# Side-chain swaps in a minibinder against HosA

The target is the transcriptional regulator HosA: MTLNTMPGHLIRRLHQHSTQVFQQRMKAAGLDLTPVQFAAMGAVKDTPGIDQASIAAAIAYDRATIGGVIDRLISKGWVARNVSKRDRRAREVFLTDKGAQVFAEVLPLVAALQDDVLTGLSDAERAQFCALAQKVSDAFEAG

The starting minibinder, our first template, is: MLEKVSEKFIELLVRGGYDTFDDLFEDLQKYASERIEDDYEYERIMGTVAHAGREIFDYYKKNFQ

Modelled complex:
Amino acid sequence: MTLNTMPGHLIRRLHQHSTQVFQQRMKAAGLDLTPVQFAAMGAVKDTPGIDQASIAAAIAYDRATIGGVIDRLISKGWVARNVSKRDRRAREVFLTDKGAQVFAEVLPLVAALQDDVLTGLSDAERAQFCALAQKVSDAFEAG
Amino acid sequence: MLEKVSEKFIELLVRGGYDTFDDLFEDLQKYASERIEDDYEYERIMGTVAHAGREIFDYYKKNFQ
Repeated sequence: MTLNTMPGHLIRRLHQHSTQVFQQRMKAAGLDLTPVQFAAMGAVKDTPGIDQASIAAAIAYDRATIGGVIDRLISKGWVARNVSKRDRRAREVFLTDKGAQVFAEVLPLVAALQDDVLTGLSDAERAQFCALAQKVSDAFEAG
Repeated sequence: MLEKVSEKFIELLVRGGYDTFDDLFEDLQKYASERIEDDYEYERIMGTVAHAGREIFDYYKKNFQ
């Protein structure tokens, strides 16, 4: 096993490629959106009124920085945030009508670009890759 | 830009008046959001500062206030 074939190195390279593919495809579509912003909008779409801290947990993102991500989505006009009357720290987040429209337009593009993330694999190999990656991820969280 | 955000973090930390790191970091995010247009750069820089800054904040509050 050479350094270039070590799993940790391969994972780092694949993460870099995944981010680049996402950015390239959003730019080609004229969309100004990051993977974290997309994931956050998805969490909000699934649970309108979700509190900001719960978004961070749902998308495995840092709790301290999620607020900045949400702020930028608000400035784009895609998300709205209300402060809970019960708990002033609780920030309830909703998609705006425009945000819901943008998400619906972006979702098929994000789904399509997943094929490019695993370029060079057959459909069977992609399924196996995802299954093995999930198996490793589950084992790590159990240990 | 990381240098400017880091300098602002230190400025806010030394000025004081924040009970928690999260309160300070909220102001820092506003400062940075007004100055960093690229979302990828913003996310990278703020993630870096949040990671290190929480421990620095706790140390400073304990030792210097």

All structures and binding outcomes here are computed predictions, not assay measurements.

## E43M

What happens to predicted binding with E43M is that it drops sharply. In the template, E43 on binder helix 3 hydrogen-bonds to target T34 and rests against T34 and V36. Methionine has similar reach but no carboxylate, and the mutant cannot be placed reliably on HosA. The polar tip probably matters, and we keep E43.

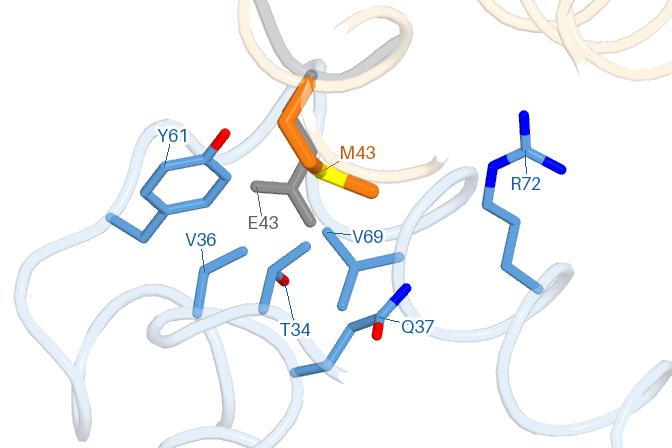
E43M near target T34, V36 and Q37, with the old side chain gray, the new one orange and target residues blue. Throughout, dashed lines are the polar contacts of just the one model drawn; a bond that most other predictions lack is treated as absent in the text.

## E43N

Here's the takeaway for E43N: modelled binding deteriorates severely. No dependable complex emerges, and the template stands. Asparagine can hydrogen-bond, but it is shorter and neutral, so polarity alone seems insufficient beside target T34.

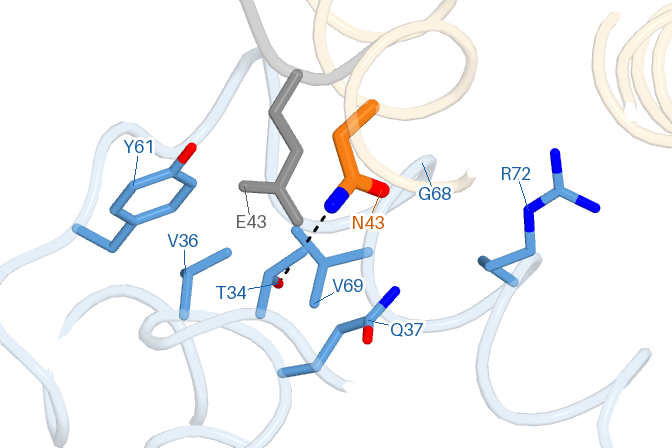
E43N with target T34, V36, Q37 and Y61.

## Q29M/S33T/Y40F

When Q29M/S33T/Y40F is introduced, the predicted complex is weaker. Binder Q29 hydrogen-bonds to the backbone of target G68, whereas methionine only lies against G67 and G68. Binder S33 makes a backbone hydrogen bond with target R72, whereas threonine just grazes D71 and R72. Binder F40 keeps the tyrosine's packing partners. The lost hydrogen bonds are plausible causes, though no swap is tested alone. None is kept.

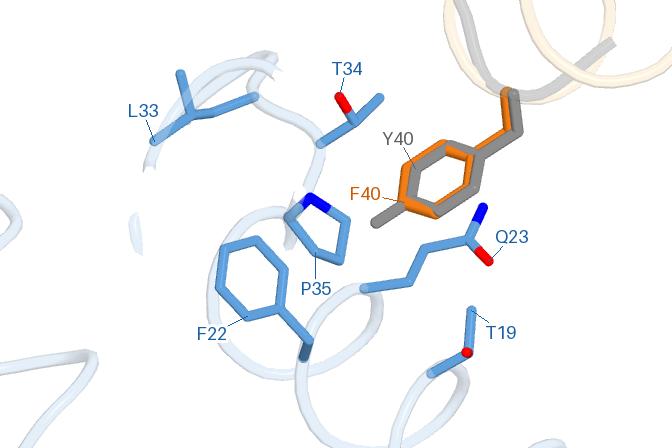
Y40F among target T19, Q23, T34 and P35.

## F21M/E43L

Assuming the binder acquires F21M/E43L, we expect a less stable complex. Binder F21 only brushes target A64, while E43 supplies a hydrogen bond to target T34 that leucine cannot make. That loss may be responsible, but the mutant's placement is uncertain and F21M could contribute. The template is unchanged.

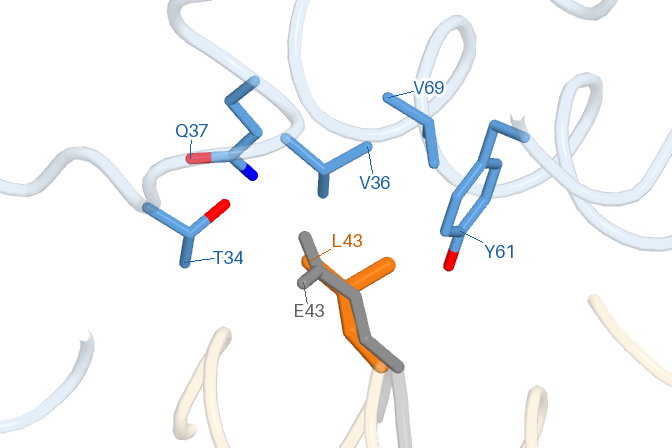
E43L beside target T34, V36 and V69.

## Y42E/E43R/A50R

Predicted binding after Y42E/E43R/A50R: greatly reduced. The binder loses the ring lying against target G68 and R72, reverses the charge at position 43, and puts a long side chain where A50 skims target D62, A64 and T65. Without a trustworthy structure we cannot apportion blame, and all three are dropped.

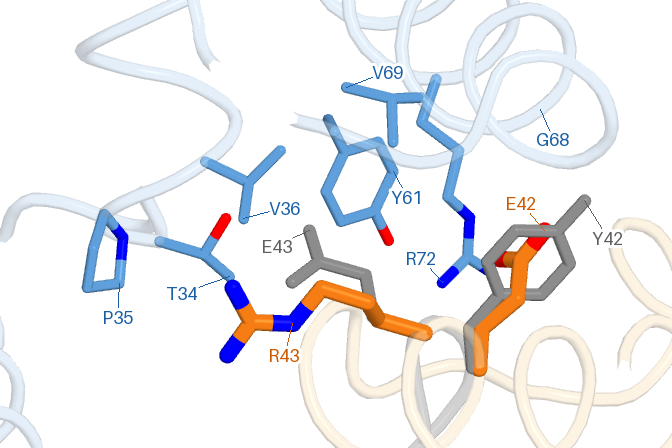
E43R and Y42E, laid onto the template's pose, near target T34, V36, G68 and R72.

## Y40A/G47S

With Y40A/G47S, computed binding goes down. Binder Y40 covers target T19, Q23, T34 and P35, while alanine hardly reaches Q23 and T34. Binder S47 adds a hydrogen bond to target Y61, where glycine only grazes T65. That bond apparently fails to repay the lost packing, so the template stays.

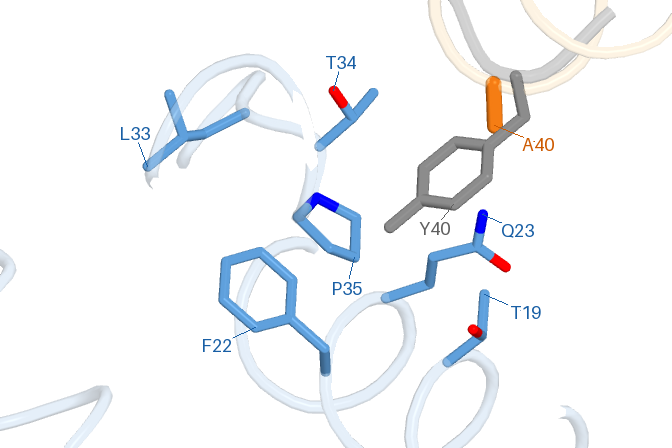
Y40A facing target T19, Q23, T34 and P35.

## D38E/Y42R/E43A

The takeaway for D38E/Y42R/E43A: predicted binding deteriorates badly. Binder D38 has little contact to lose, but Y42R puts a positive charge near target R72, and E43A removes the group that bonds to target T34. Either could hurt, although the mutant gives no reliable arrangement to inspect. Nothing carries forward.

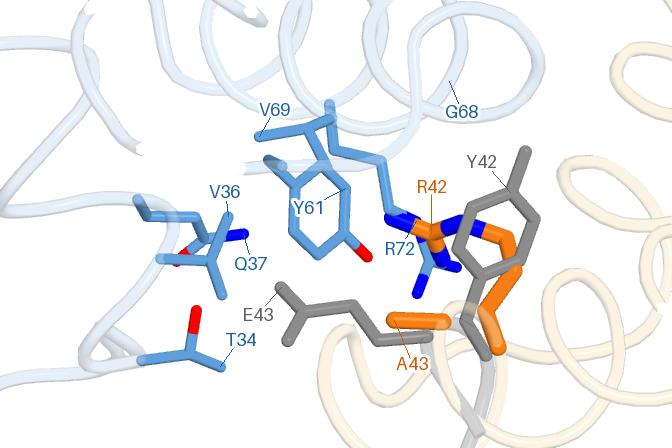
E43A and Y42R, superimposed on the template's pose, with target T34, V36, G68 and R72.

## Y40E

When Y40E is introduced, the modelled complex is weaker. Glutamate still leans on target Q23 but gives up T19, T34 and P35. This single swap suggests that the patch prefers a sizeable nonpolar surface to a charged tip. The template keeps Y40.

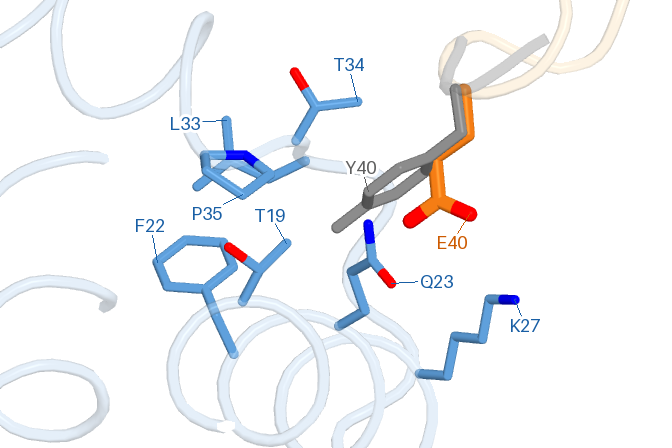
Y40E with target T19, Q23, K27, T34 and P35.

## F25M

Assuming the binder acquires F25M, the complex is predicted to be more stable. On binder helix 2, phenylalanine contacts target A64 and T65, and methionine keeps only A64. Binder Q29 now settles against target T65, while binder S33 loses its backbone hydrogen bond with target R72. A flexible side chain may fit this target loop more comfortably than a rigid ring. This mutant becomes the template.

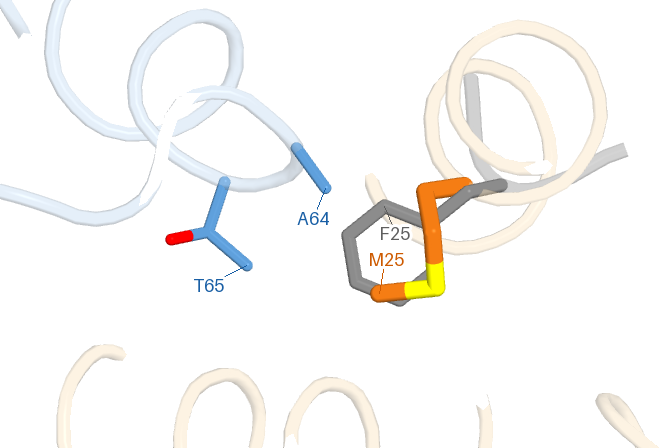
F25M next to target A64 and T65.

## Y31W/E34K

Predicted binding after Y31W/E34K: improved. Neither position on binder helix 2 touches HosA consistently, before or after. Elsewhere, binder Q29 gains a hydrogen bond to the backbone of target A64, and binder S33 recovers its backbone bond with target R72. The effect may be indirect, since the swapped residues' contacts do not explain it. Both swaps join the template.

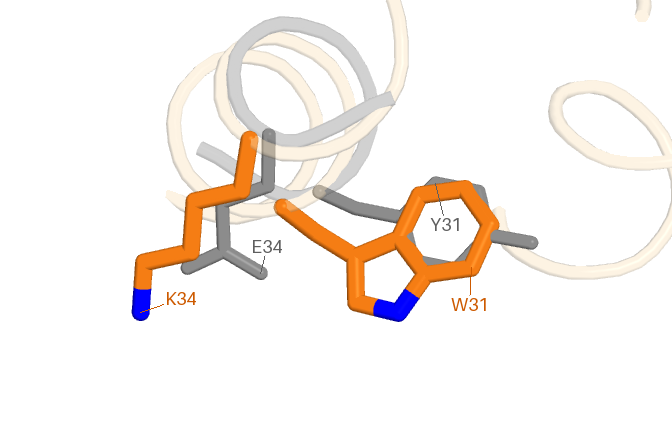
Y31W and E34K, with no target residue near enough to draw.

## E26D

What happens to predicted binding with E26D is that it stays roughly put. On binder helix 2, E26 forms a salt bridge with target R91, which the shorter aspartate scarcely reaches. The bridge therefore seems to contribute little. The template retains E26.

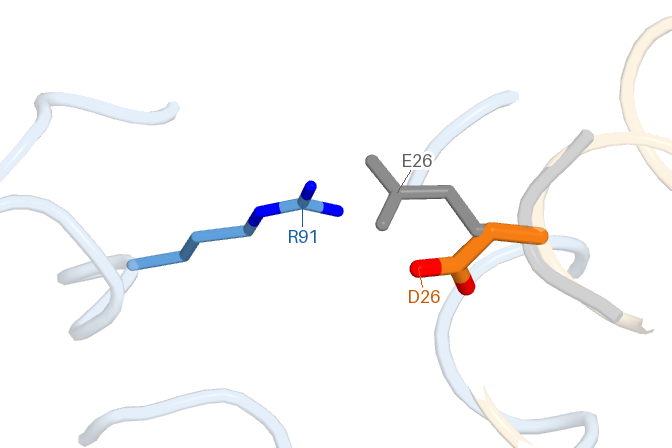
E26D opposite target R91.

## D39K

Here's the takeaway for D39K: computed binding deteriorates steeply. On binder helix 3, D39 forms salt bridges with target R72 and K76, and both touches and hydrogen-bonds to target Q37. Lysine leaves no convincing complex. Although target D32 is nearby and negative, the positive residues appear to set this site's preference. D39 stays.

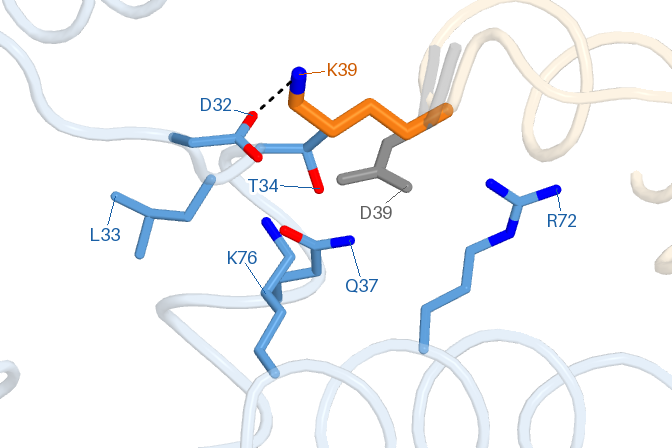
D39K among target D32, Q37, R72 and K76.

## Y42F

When Y42F is introduced, the predicted complex is tighter. Both rings lie against target G68 and R72, so the hydroxyl looks dispensable, and binder M46 gains contact with target T65. Glycine's lack of a side chain leaves room for a ring on the target helix, and the less polar ring may seat better there. F42 enters the template.

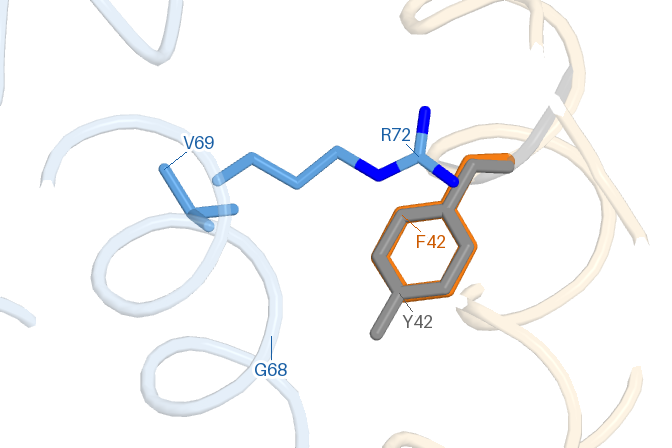
Y42F against target G68, V69 and R72.

## D39I/Y40F/E43N

Assuming the binder acquires D39I/Y40F/E43N, we expect a far less stable complex. The carboxylates serving target R72, K76 and T34 disappear, and no clear binding mode remains. E43N is damaging alone on an earlier template, so we learn little about its companions. All are discarded.

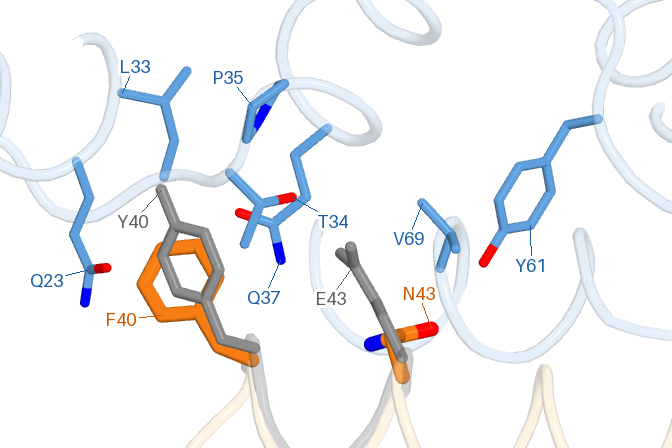
Y40F and E43N, laid onto the template's pose, near target Q23, T34, P35 and Q37.

## D39R/E43D

Modelled binding after D39R/E43D: sharply reduced. Arginine brings positive charge toward target R72 and K76, while aspartate keeps its predecessor's charge but may fall short of target T34. The mutant's position is unresolved, so these remain inferences. The template holds.

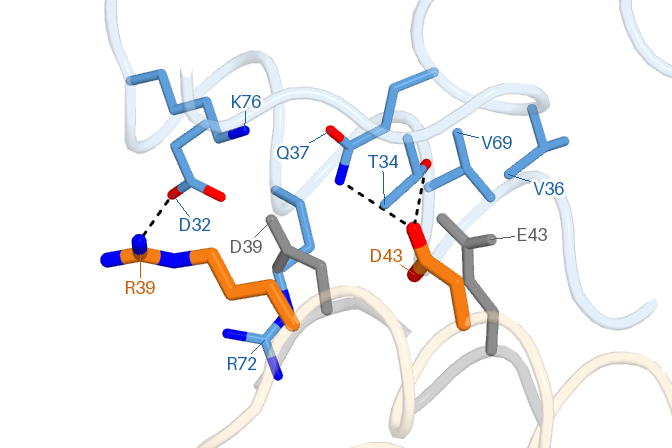
D39R and E43D with target T34, Q37, R72 and K76.

## I36K

With I36K, predicted binding goes down. In the binder's loop, I36 makes a backbone hydrogen bond with target R72, whereas lysine has no lasting contact. Binder S33 also loses a hydrogen bond to target R72, and binder E43 leaves target V36, although binder Q29 gains a bond to the target's G68 backbone. Isoleucine may help shape the loop, and we keep it.

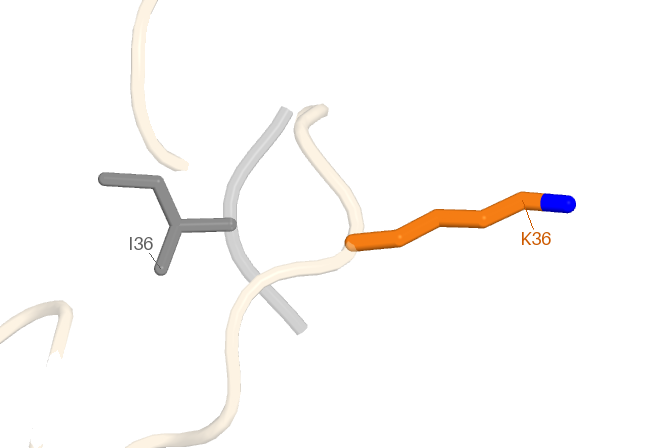
I36K, with the old binder laid onto the new pose and no target residue close enough to show.

## D38S/Y40L/D58A

The takeaway for D38S/Y40L/D58A: predicted binding improves. In the binder's loop, S38 makes a backbone hydrogen bond with target R72, which aspartate only brushes. Binder L40 keeps target T19, Q23 and T34 covered but releases P35, and binder position 58 has no steady contact either way. Binder Q29 also gains a hydrogen bond to the backbone of target G68. We cannot credit any one swap, and all three enter the template.

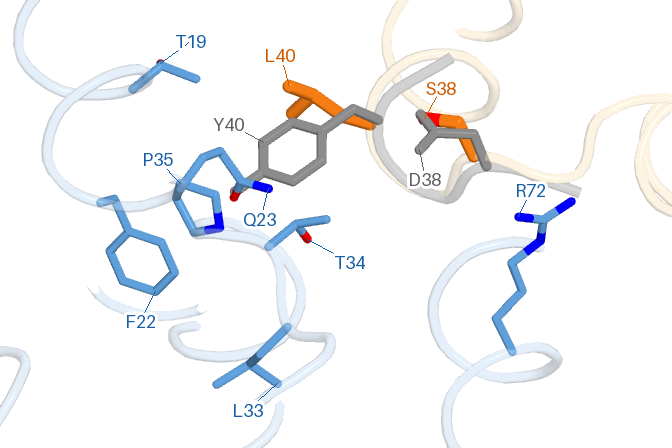
Y40L and D38S with target T19, Q23, T34 and R72.

## E43Y

When E43Y is introduced, the computed complex is much weaker. Tyrosine spreads over target T34, V36, Q37 and V69, hydrogen-bonding to Q37 instead of T34. Meanwhile binder S38 loses its backbone bond with target R72, and binder D39 stops packing against target Q37. The ring seems to win contacts at its neighbours' expense, so E43 remains.

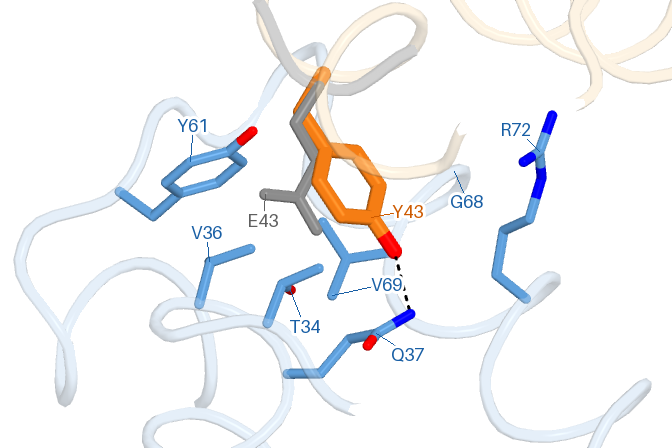
E43Y among target T34, V36, Q37 and V69.

## M25Y

Assuming the binder acquires M25Y, the complex is predicted to be less stable. Tyrosine reaches target T65 as well as A64, but binder D22 loses target A64, binder Q29 loses its bond to the target's G68 backbone, and binder E43 loses target V36. As with phenylalanine, a ring here may hinder the surrounding fit. We keep M25.

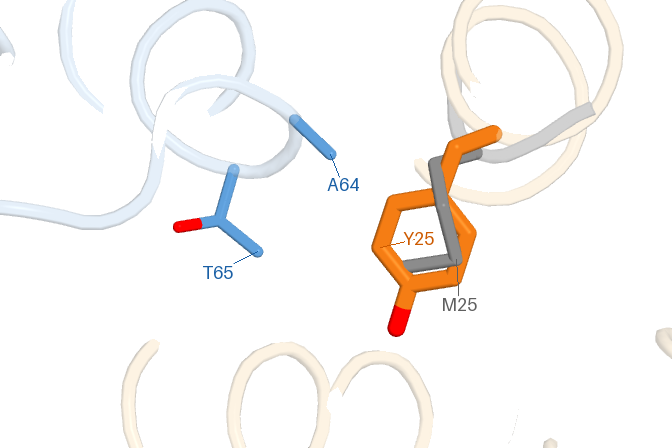
M25Y beside target A64 and T65.

## The final design and what HosA wants

The best design carries F25M/Y31W/E34K/D38S/Y40L/Y42F/D58A. It has a confidently modelled interface and is predicted to bind far better than the start.

Its sequence is: MLEKVSEKFIELLVRGGYDTFDDLMEDLQKWASKRIESDLEFERIMGTVAHAGREIFAYYKKNFQ

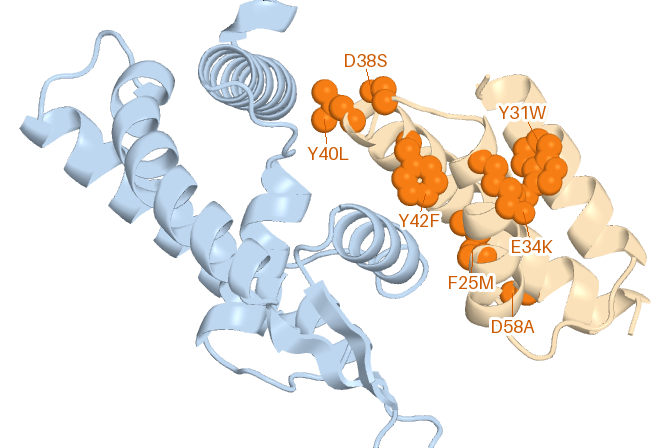
The whole final complex, with the target pale blue, the binder pale orange and side chains that differ from the start as orange spheres.

The predictions favor two acidic anchors on binder helix 3: D39 facing target Q37, R72 and K76, and E43 facing target T34 and V36. Every mutant that replaces either fares worse. Around them, they favor nonpolar packing: a substantial side chain such as leucine at binder position 40 against target T19, Q23 and T34, phenylalanine at 42 against target G68 and R72, and flexible methionine at 25 against target A64.

They also favor keeping binder Q29 for hydrogen bonds to the target backbone, and S33, I36 and S38 in the stretch whose backbone engages target R72. Binder W31, K34, S38, L40 and A58 are supported only as parts of combinations, while position 26 tolerates a shorter acid.

The swaps to avoid, by these predictions, are positive charge at binder position 39, lysine at 36, glutamate and probably alanine at 40, and aromatic rings at 25 or 43, even when they touch more of the target.